# Fitting an antibody to a charged, helical site on a plasmid stabilization protein

The chemical problem here is that greasy and charged side chains share the same, mostly helical surface. A binder has to cover the hydrophobic ones while giving their acidic and basic neighbors either a partner or access to water. The target is a plasmid stabilization protein from unclassified Betaproteobacteria, possibly just one domain of it, and the binder is an antibody Fv. All structures and binding changes below are computed predictions, not experimental observations.

Target sequence: MPRSAGQKRLEWARAARDAFDASIDFIAREDPFTARLVVERVENALTEIQAHPKIGRPAGARGRRAFSIPNTGHIINYRETKSTIRILRWYRSKQNVPR

Starting Fv: VH: EVQLVESGGGLVKPGGSLKLSCAASGFTGFLDFMSWVRQSPEKRLEWVATILIGIDYTYYPDSVKGRFTISRDNAKNTLYLQMSSLRSDDTAIYYCTRETIGNEPKYYWGQGTILTVSS VL: DIVVTQSPKFMSTSAGDRVSITCKARQDVRSSINWYQQKPGQSPKLLIYRASSRQTGVPDRFTGSGSGTDFTLTISSVQSEDVADYFCQQQSVTYQTFGAGTKLELK

This is the structural model for those sequences.
């Protein structure tokens, strides 16, 4: 059950879904336990975003926000619409490079 | 109230096909693992399929890969296991499971549905 | 896949005794071991997740410990309702494997 009234559905853009799958597959080839931990941290992050759509930092035009997933080096780029929260991009941050 | 209810089990001849269903109620998850786990007559537990809800990424052990397909209908909140090329050693109780992931994960198992593969 | 070996297969004990069941993985699985209890005619019930975390509603007498390859479920004072089969489970994103089980009986 949803915990609060008016929680929006999460939707994945294809590019974000594909990037997430690729990251998990890459990690799992060497360490499927770390890959599972990453999935768990992503699940936590999506739950936070669903409950608090404005938790991410503003990142670009049209209400786009970025949320850095703790201890993974991964960033979720998303946007809130009237009925959904749409996960737009999934990528890894790099040390000392623009995001 | 969270509930997982399996259905669709029965008696099937070797080489046959069958589709199991798991109705989920009282619970909705976005990026949870849902799995099928079977228990043989000898009480051995064996994982046979997982789907990561939300992105529909699926995983199978080699013993069933190519024969079993896990899928879901999000609108009906229902999980499926399509089985083909069934063998006698697929005879088992099939459980649907769901794991929520986060700060305090919850693990749910259904009551199971029985598949018997016999001539 | 990651084989887990559970021992003993059978355990006969007296009420009030302390018992331990072991689960050994063939390789480092971190703390990714769950423990289940299964009574006749019922589905498995989770007791312990992530090696040592007790599921809500599970009595304090059930304790999980270990990391890496060696894991233990301990029941500090066995009760009659603890008569059951016990299973350990290793899980990762790509595989789950279960131990062969331990049957706990009272004398």

H: and L: mark the heavy and light chains, and unprefixed residues belong to the target. Numbering runs sequentially along each chain rather than following an antibody scheme.

At the outset, CDR-H1 and CDR-H2 lie over a patch that includes Phe20, Val39 and Leu46, while the light chain gathers around Pro32 and Phe33. Salt bridges join H:Glu99 to Arg36, L:Arg30 to Asp31 and L:Arg50 to Glu40. Each step modifies the best design so far, called the parent, and is compared with it.

## Step 1: H:Phe33→Ile and L:Arg50→Phe

This pair is predicted to bind far worse. In the parent, H:Phe33 of CDR-H1 rests against Arg36 and Val39, and L:Arg50 of CDR-L2 pairs with Glu40. The variant has no reliable pose to inspect. Losing an aromatic face and a charge partner together is a plausible cause, and neither change is kept.

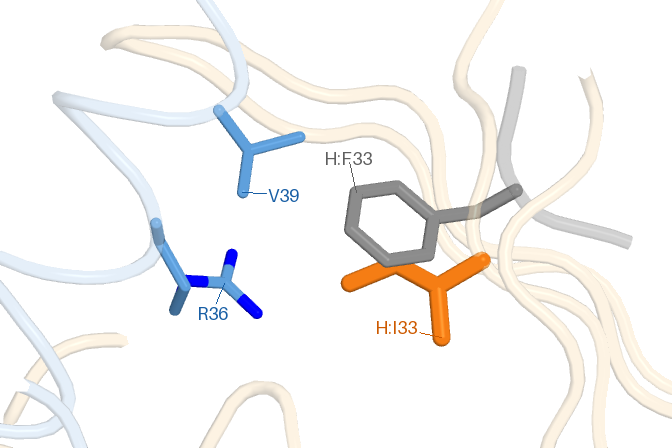
H:Phe33→Ile beside Arg36 and Val39, with the old side chain gray, the new one orange and target residues blue. These views use one predicted model apiece and draw its polar contacts as dashes; the description keeps to bonds found in a majority of the models.

## Step 2: H:Leu52→Tyr and H:Glu99→Ile

The variant ranks far worse and is dropped. H:Leu52 in CDR-H2 normally touches Val39, and H:Glu99 in CDR-H3 balances the charge of Arg36. Tyrosine may be too bulky, and isoleucine cannot form the salt bridge, but no dependable complex emerges to test either idea.

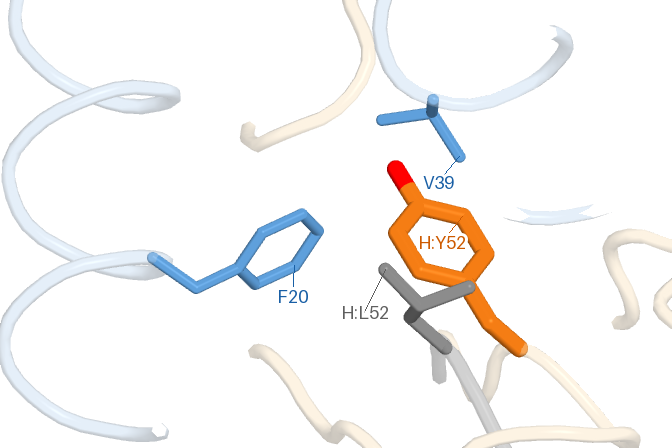
H:Leu52→Tyr near Phe20 and Val39.

## Step 3: H:Phe30→Trp and H:Phe33→Ser

These CDR-H1 changes are predicted to diminish binding, so the parent stays. One enlarges the ring lying against Leu10 and Gln50, and the other removes the ring over Arg36 and Val39. The placement of the variant is uncertain, so crowding and lost packing remain guesses.

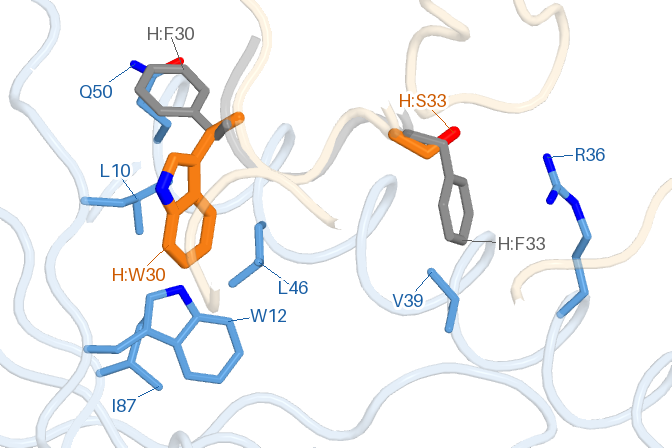
H:Phe30→Trp and H:Phe33→Ser overlaid on the parent's pose, with target residues including Leu10, Arg36, Val39 and Gln50.

## Step 4: L:Gln90→Gly

This single change is predicted to bind better and makes a new parent. The CDR-L3 glutamine leans on Phe33, whereas glycine has no lasting target contact. Elsewhere, H:Leu31 picks up Val39 and H:Ile55 picks up Asp21. The local contact does not explain the gain, though removing the side chain may let the Fv settle differently.

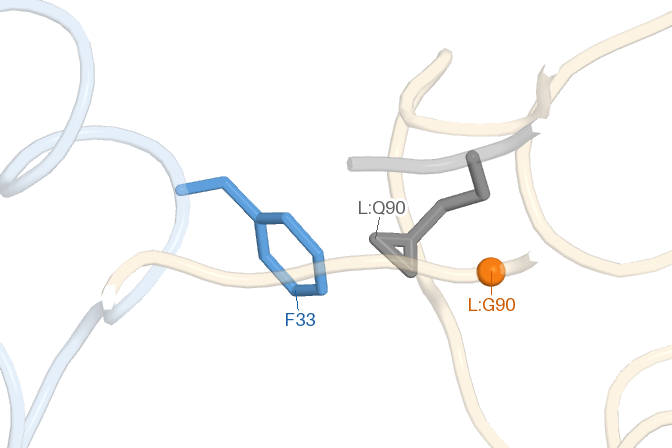
L:Gln90→Gly next to Phe33.

## Step 5: H:Phe30→Ile and H:Tyr59→Leu

The variant ranks about the same and is not adopted. Isoleucine keeps the phenylalanine's contacts with Leu10, Glu43 and Leu46, but gives up Thr47, Gln50 and a backbone hydrogen bond to Glu43. In CDR-H2, H:Tyr59 only grazes Asp21 and leucine makes no stable contact. L:Ser92 also loses its backbone hydrogen bond to Arg36. Apparently the retained hydrophobic packing suffices.

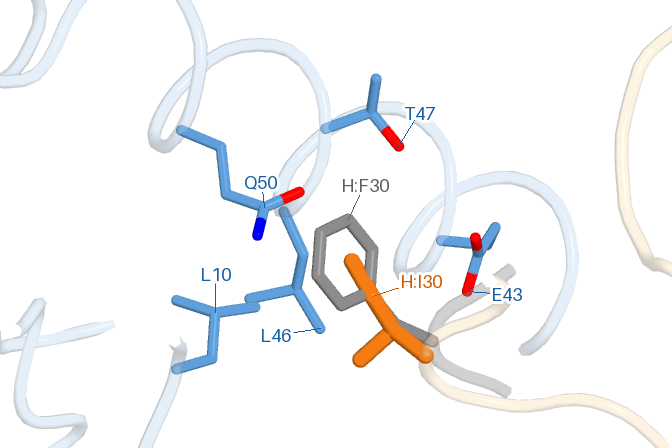
H:Phe30→Ile among Leu10, Glu43, Leu46, Thr47 and Gln50.

## Step 6: H:Tyr57→Leu and H:Ile101→Met

Together these outperform the parent in silico, and both carry forward. In CDR-H2, leucine meets Ile24 where tyrosine lay against Asp21, a more natural match for a nonpolar group. In CDR-H3, methionine keeps Glu40 and Glu43 and also reaches Val39, probably because it is longer and more flexible. Either could account for the gain, which comes despite losing the L:Ser92 backbone hydrogen bond to Arg36.

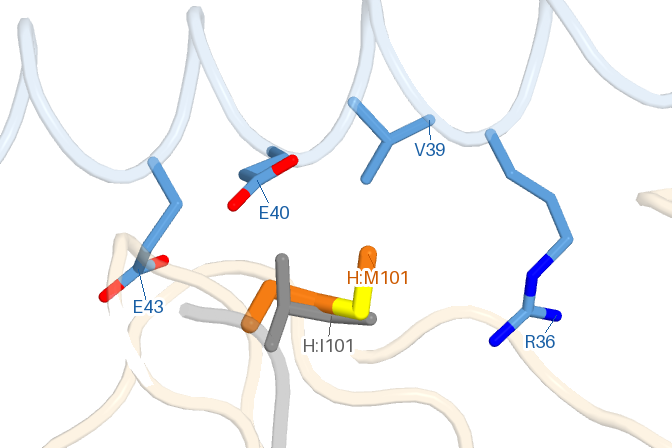
H:Ile101→Met beside Arg36, Val39, Glu40 and Glu43.

## Step 7: H:Ile55→Ser and L:Ser92→Asn

This combination is predicted to bind more tightly and becomes the parent. H:Ile55 sits among Arg17, Phe20 and Asp21, a largely charged setting. Serine keeps Phe20 and hydrogen-bonds to Asp21, which seems a better fit. In CDR-L3, asparagine retains Pro32 and Phe33, and the backbone bond to Arg36 returns. Nearby, H:Leu52 gains Phe20, while H:Phe30 trades packing against Glu43 and Gln50 for Trp12. The credit cannot be divided between the changes.

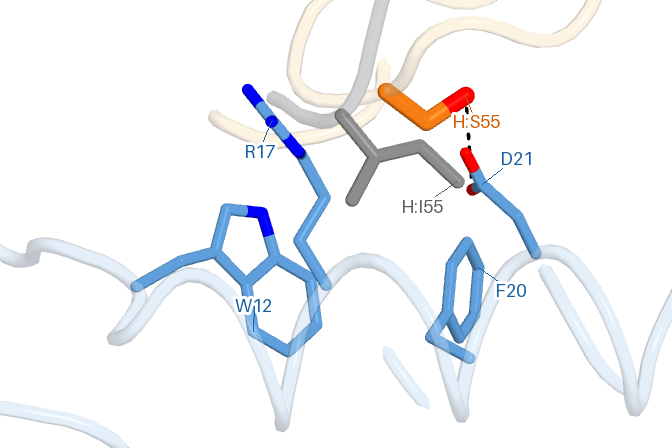
H:Ile55→Ser with Trp12, Arg17, Phe20 and Asp21.

## Step 8: H:Gly102→Ser

Predicted binding is essentially unchanged, and glycine stays. Both residues merely brush Glu40 and Asn44, so this CDR-H3 position appears to have room for a hydroxyl but little use for one.

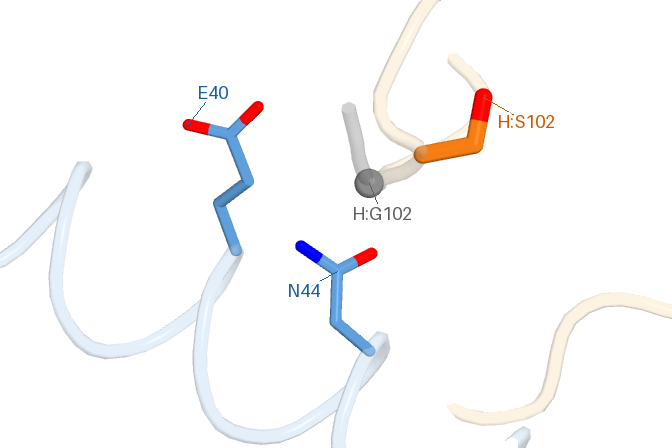
H:Gly102→Ser near Glu40 and Asn44.

## Step 9: L:Val93→Phe and L:Gln96→Arg

These CDR-L3 changes are predicted to boost binding, and both are kept. Valine touches Pro32, Ala35 and Arg36. Phenylalanine loses a backbone hydrogen bond to Pro32 but extends the packing to Ile24, Ala28 and Val39. Neither residue at L:96 holds a target contact, and some CDR-H1 contacts reshuffle. The ring's wider hydrophobic coverage is the likelier explanation, although it is not tested alone.

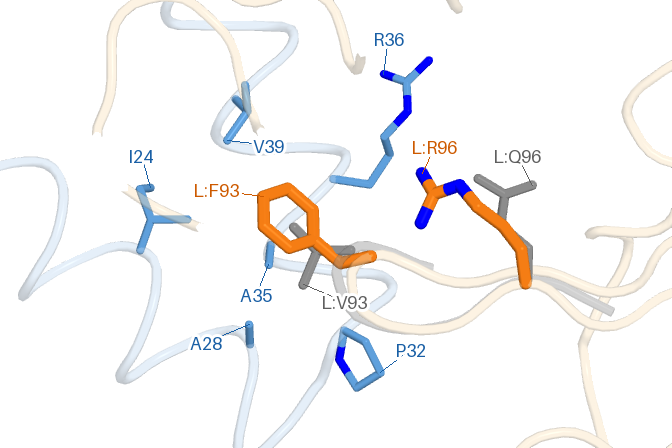
L:Val93→Phe and L:Gln96→Arg, shown with Ile24, Ala28, Pro32, Ala35, Arg36 and Val39.

## Step 10: H:Leu57→Asp and L:Arg50→Val

Here the design is predicted to bind much more weakly and is discarded. H:Leu57 by now lies against Asp21, Ile24 and Asp25. Aspartate gives up that packing and puts a negative charge near Asp21. Valine removes the salt bridge to Glu40, though also an awkward approach of L:Arg50 to Arg36. Repulsion and the missing bridge may both contribute, and H:Leu52 also comes off Phe20 and Val39.

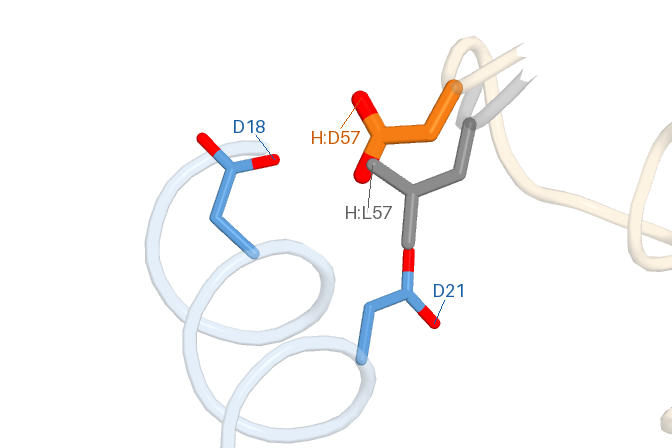
H:Leu57→Asp near Asp18 and Asp21, with the parent overlaid on the new pose.

## Step 11: L:Tyr95→Ser

This change ranks level with the parent and is left out. Neither side chain at this CDR-L3 position engages the target consistently, which probably explains the indifference. A new contact between L:Ser32 and Phe33 brings no evident benefit.

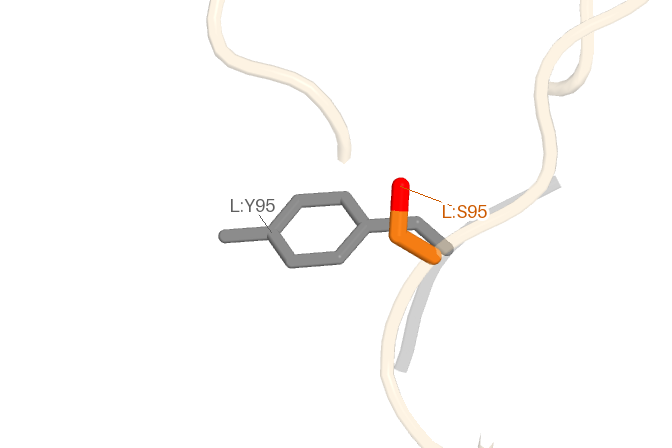
L:Tyr95→Ser, with no target residue near enough to draw.

## Step 12: H:Gly54→Glu and H:Thr100→Trp

The pair underperforms in silico and is set aside. In CDR-H2, glycine skims Trp12 and Arg17, while glutamate makes a backbone hydrogen bond to Trp12. In CDR-H3, tryptophan reaches Met1 and hydrogen-bonds to Glu43, but threonine's backbone bond to Arg36 disappears. H:Phe30 also leaves Glu43 and Gln50 for Glu11 and Trp12. The new contacts seem not to repay those they displace.

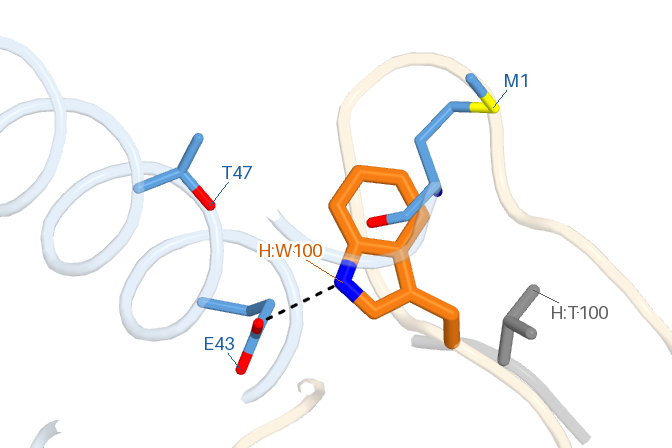
H:Thr100→Trp with Met1, Glu43 and Thr47.

## Step 13: H:Gly102→Phe and L:Phe93→Asp

The variant is predicted to bind far worse, and the parent stands. A large ring replaces a glycine at the edge of Arg36 and Glu40, and a carboxylate replaces the ring covering Ile24, Ala28 and Pro32. Charge on that hydrophobic patch is likely costly, but with no trustworthy pose, crowding at H:102 is also possible.

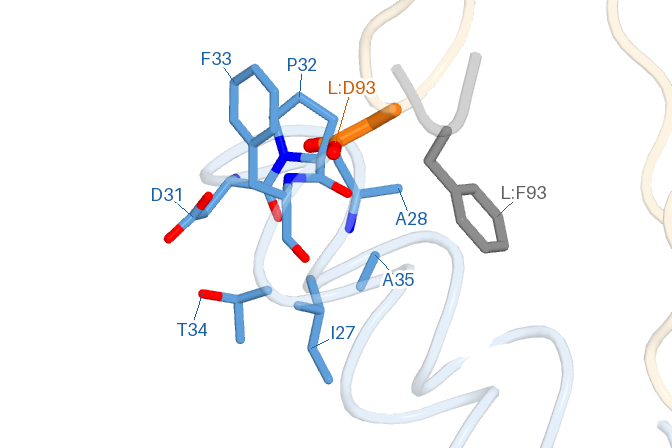
L:Phe93→Asp overlaid on the parent's pose, near Ala28, Asp31, Pro32, Phe33 and Ala35.

## Step 14: H:Leu31→Gly and L:Arg50→His

This design ranks far worse and is not kept. H:Leu31 in CDR-H1 nestles among Phe20, Val39, Val42 and Leu46, with its backbone bonded to Glu43. Glycine makes only a backbone hydrogen bond to Arg36, and histidine fails to replace the Glu40 salt bridge. The Fv shifts and H:Phe30 loses Leu10 and Leu46, suggesting that one or both original residues hold it in place.

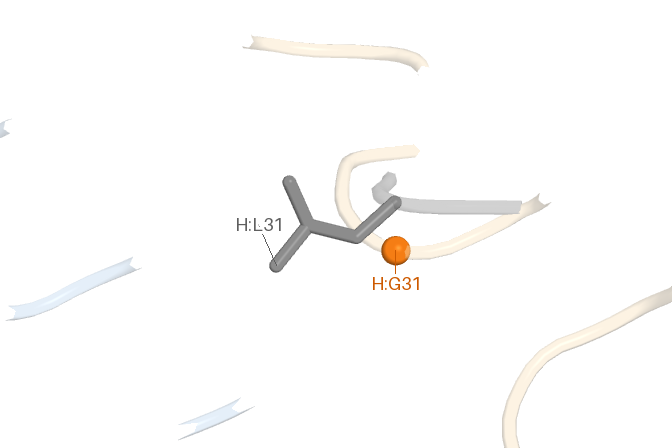
H:Leu31→Gly with the parent overlaid on the new pose and no target residue within drawing range.

## Step 15: H:Leu31→Glu and H:Glu99→Asp

These changes are predicted to diminish binding sharply, so neither stays. The leucine's packing and the Arg36 salt bridge both vanish, and the shifted Fv also loses CDR-H2 contacts with Arg17, Phe20 and Asp21. Glutamate presumably suits neither the greasy patch nor neighboring Glu43, and aspartate may be too short to reach Arg36.

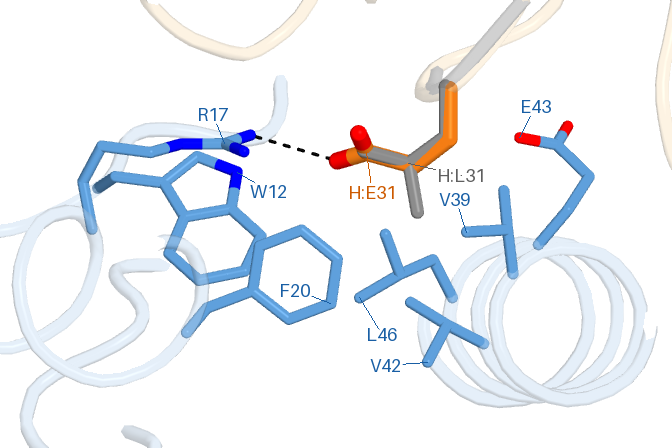
H:Leu31→Glu with target residues including Phe20, Val39, Val42, Glu43 and Leu46.

## Step 16: H:Leu31→Phe and L:Asn92→Gly

The variant is predicted to bind more weakly and is not taken up. Phenylalanine occupies the leucine's patch but lacks its backbone hydrogen bond to Glu43, and glycine abandons Pro32 and Phe33. H:Leu52 also loses Phe20, and H:Met101 loses Glu43. The ring may be oversized, or the light-chain loss may be responsible.

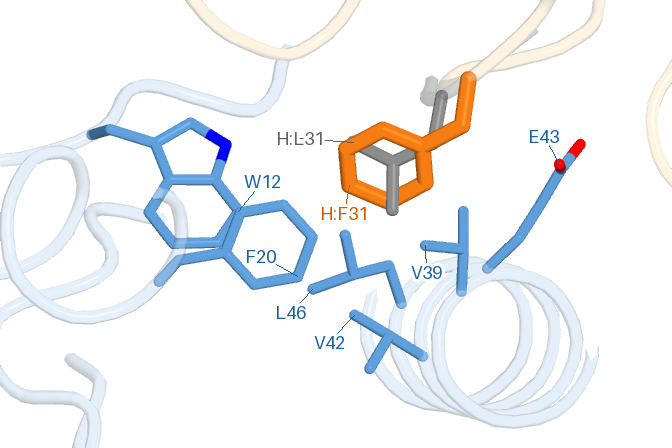
H:Leu31→Phe with Trp12, Phe20, Val39, Val42, Glu43 and Leu46.

## The resulting design

The best design is the one from step 9, which ranks far better than the start and has a confidently modelled interface. It carries H:Ile55→Ser, H:Tyr57→Leu, H:Ile101→Met, L:Gln90→Gly, L:Ser92→Asn, L:Val93→Phe and L:Gln96→Arg.

Final Fv: VH: EVQLVESGGGLVKPGGSLKLSCAASGFTGFLDFMSWVRQSPEKRLEWVATILIGSDLTYYPDSVKGRFTISRDNAKNTLYLQMSSLRSDDTAIYYCTRETMGNEPKYYWGQGTILTVSS VL: DIVVTQSPKFMSTSAGDRVSITCKARQDVRSSINWYQQKPGQSPKLLIYRASSRQTGVPDRFTGSGSGTDFTLTISSVQSEDVADYFCQGQNFTYRTFGAGTKLELK

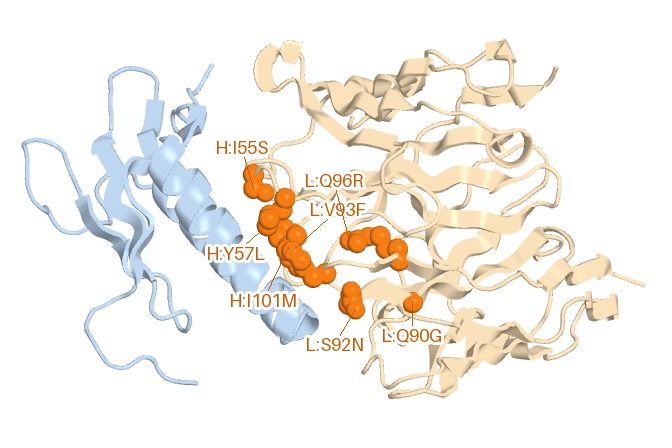
The final complex, with the target pale blue, the binder pale orange and side chains that differ from the start as orange spheres.

## What this target wants

The predictions favor hydrophobic coverage of two patches: leucine at H:31 against Phe20, Val39, Val42 and Leu46, and phenylalanine at L:93 across Ile24, Ala28, Pro32 and Ala35. Nonpolar side chains at H:30, H:52, H:57 and H:101 fill in around them, with asparagine at L:92 against Pro32 and Phe33.

At the charged positions, the favored design pairs H:Glu99 with Arg36, L:Arg50 with Glu40, L:Arg30 with Asp31 and H:Asp56 with Arg17, while H:Ser55 offers a hydroxyl to Asp21. Glycine is preferred to glutamine at L:90, the only gain traced to a single change.

Most other evidence comes from paired changes and is less certain. It argues against acids at H:31, H:57 or L:93, against replacing H:Phe33, H:Glu99 or L:Arg50, and against adding large rings at H:52, H:100 or H:102.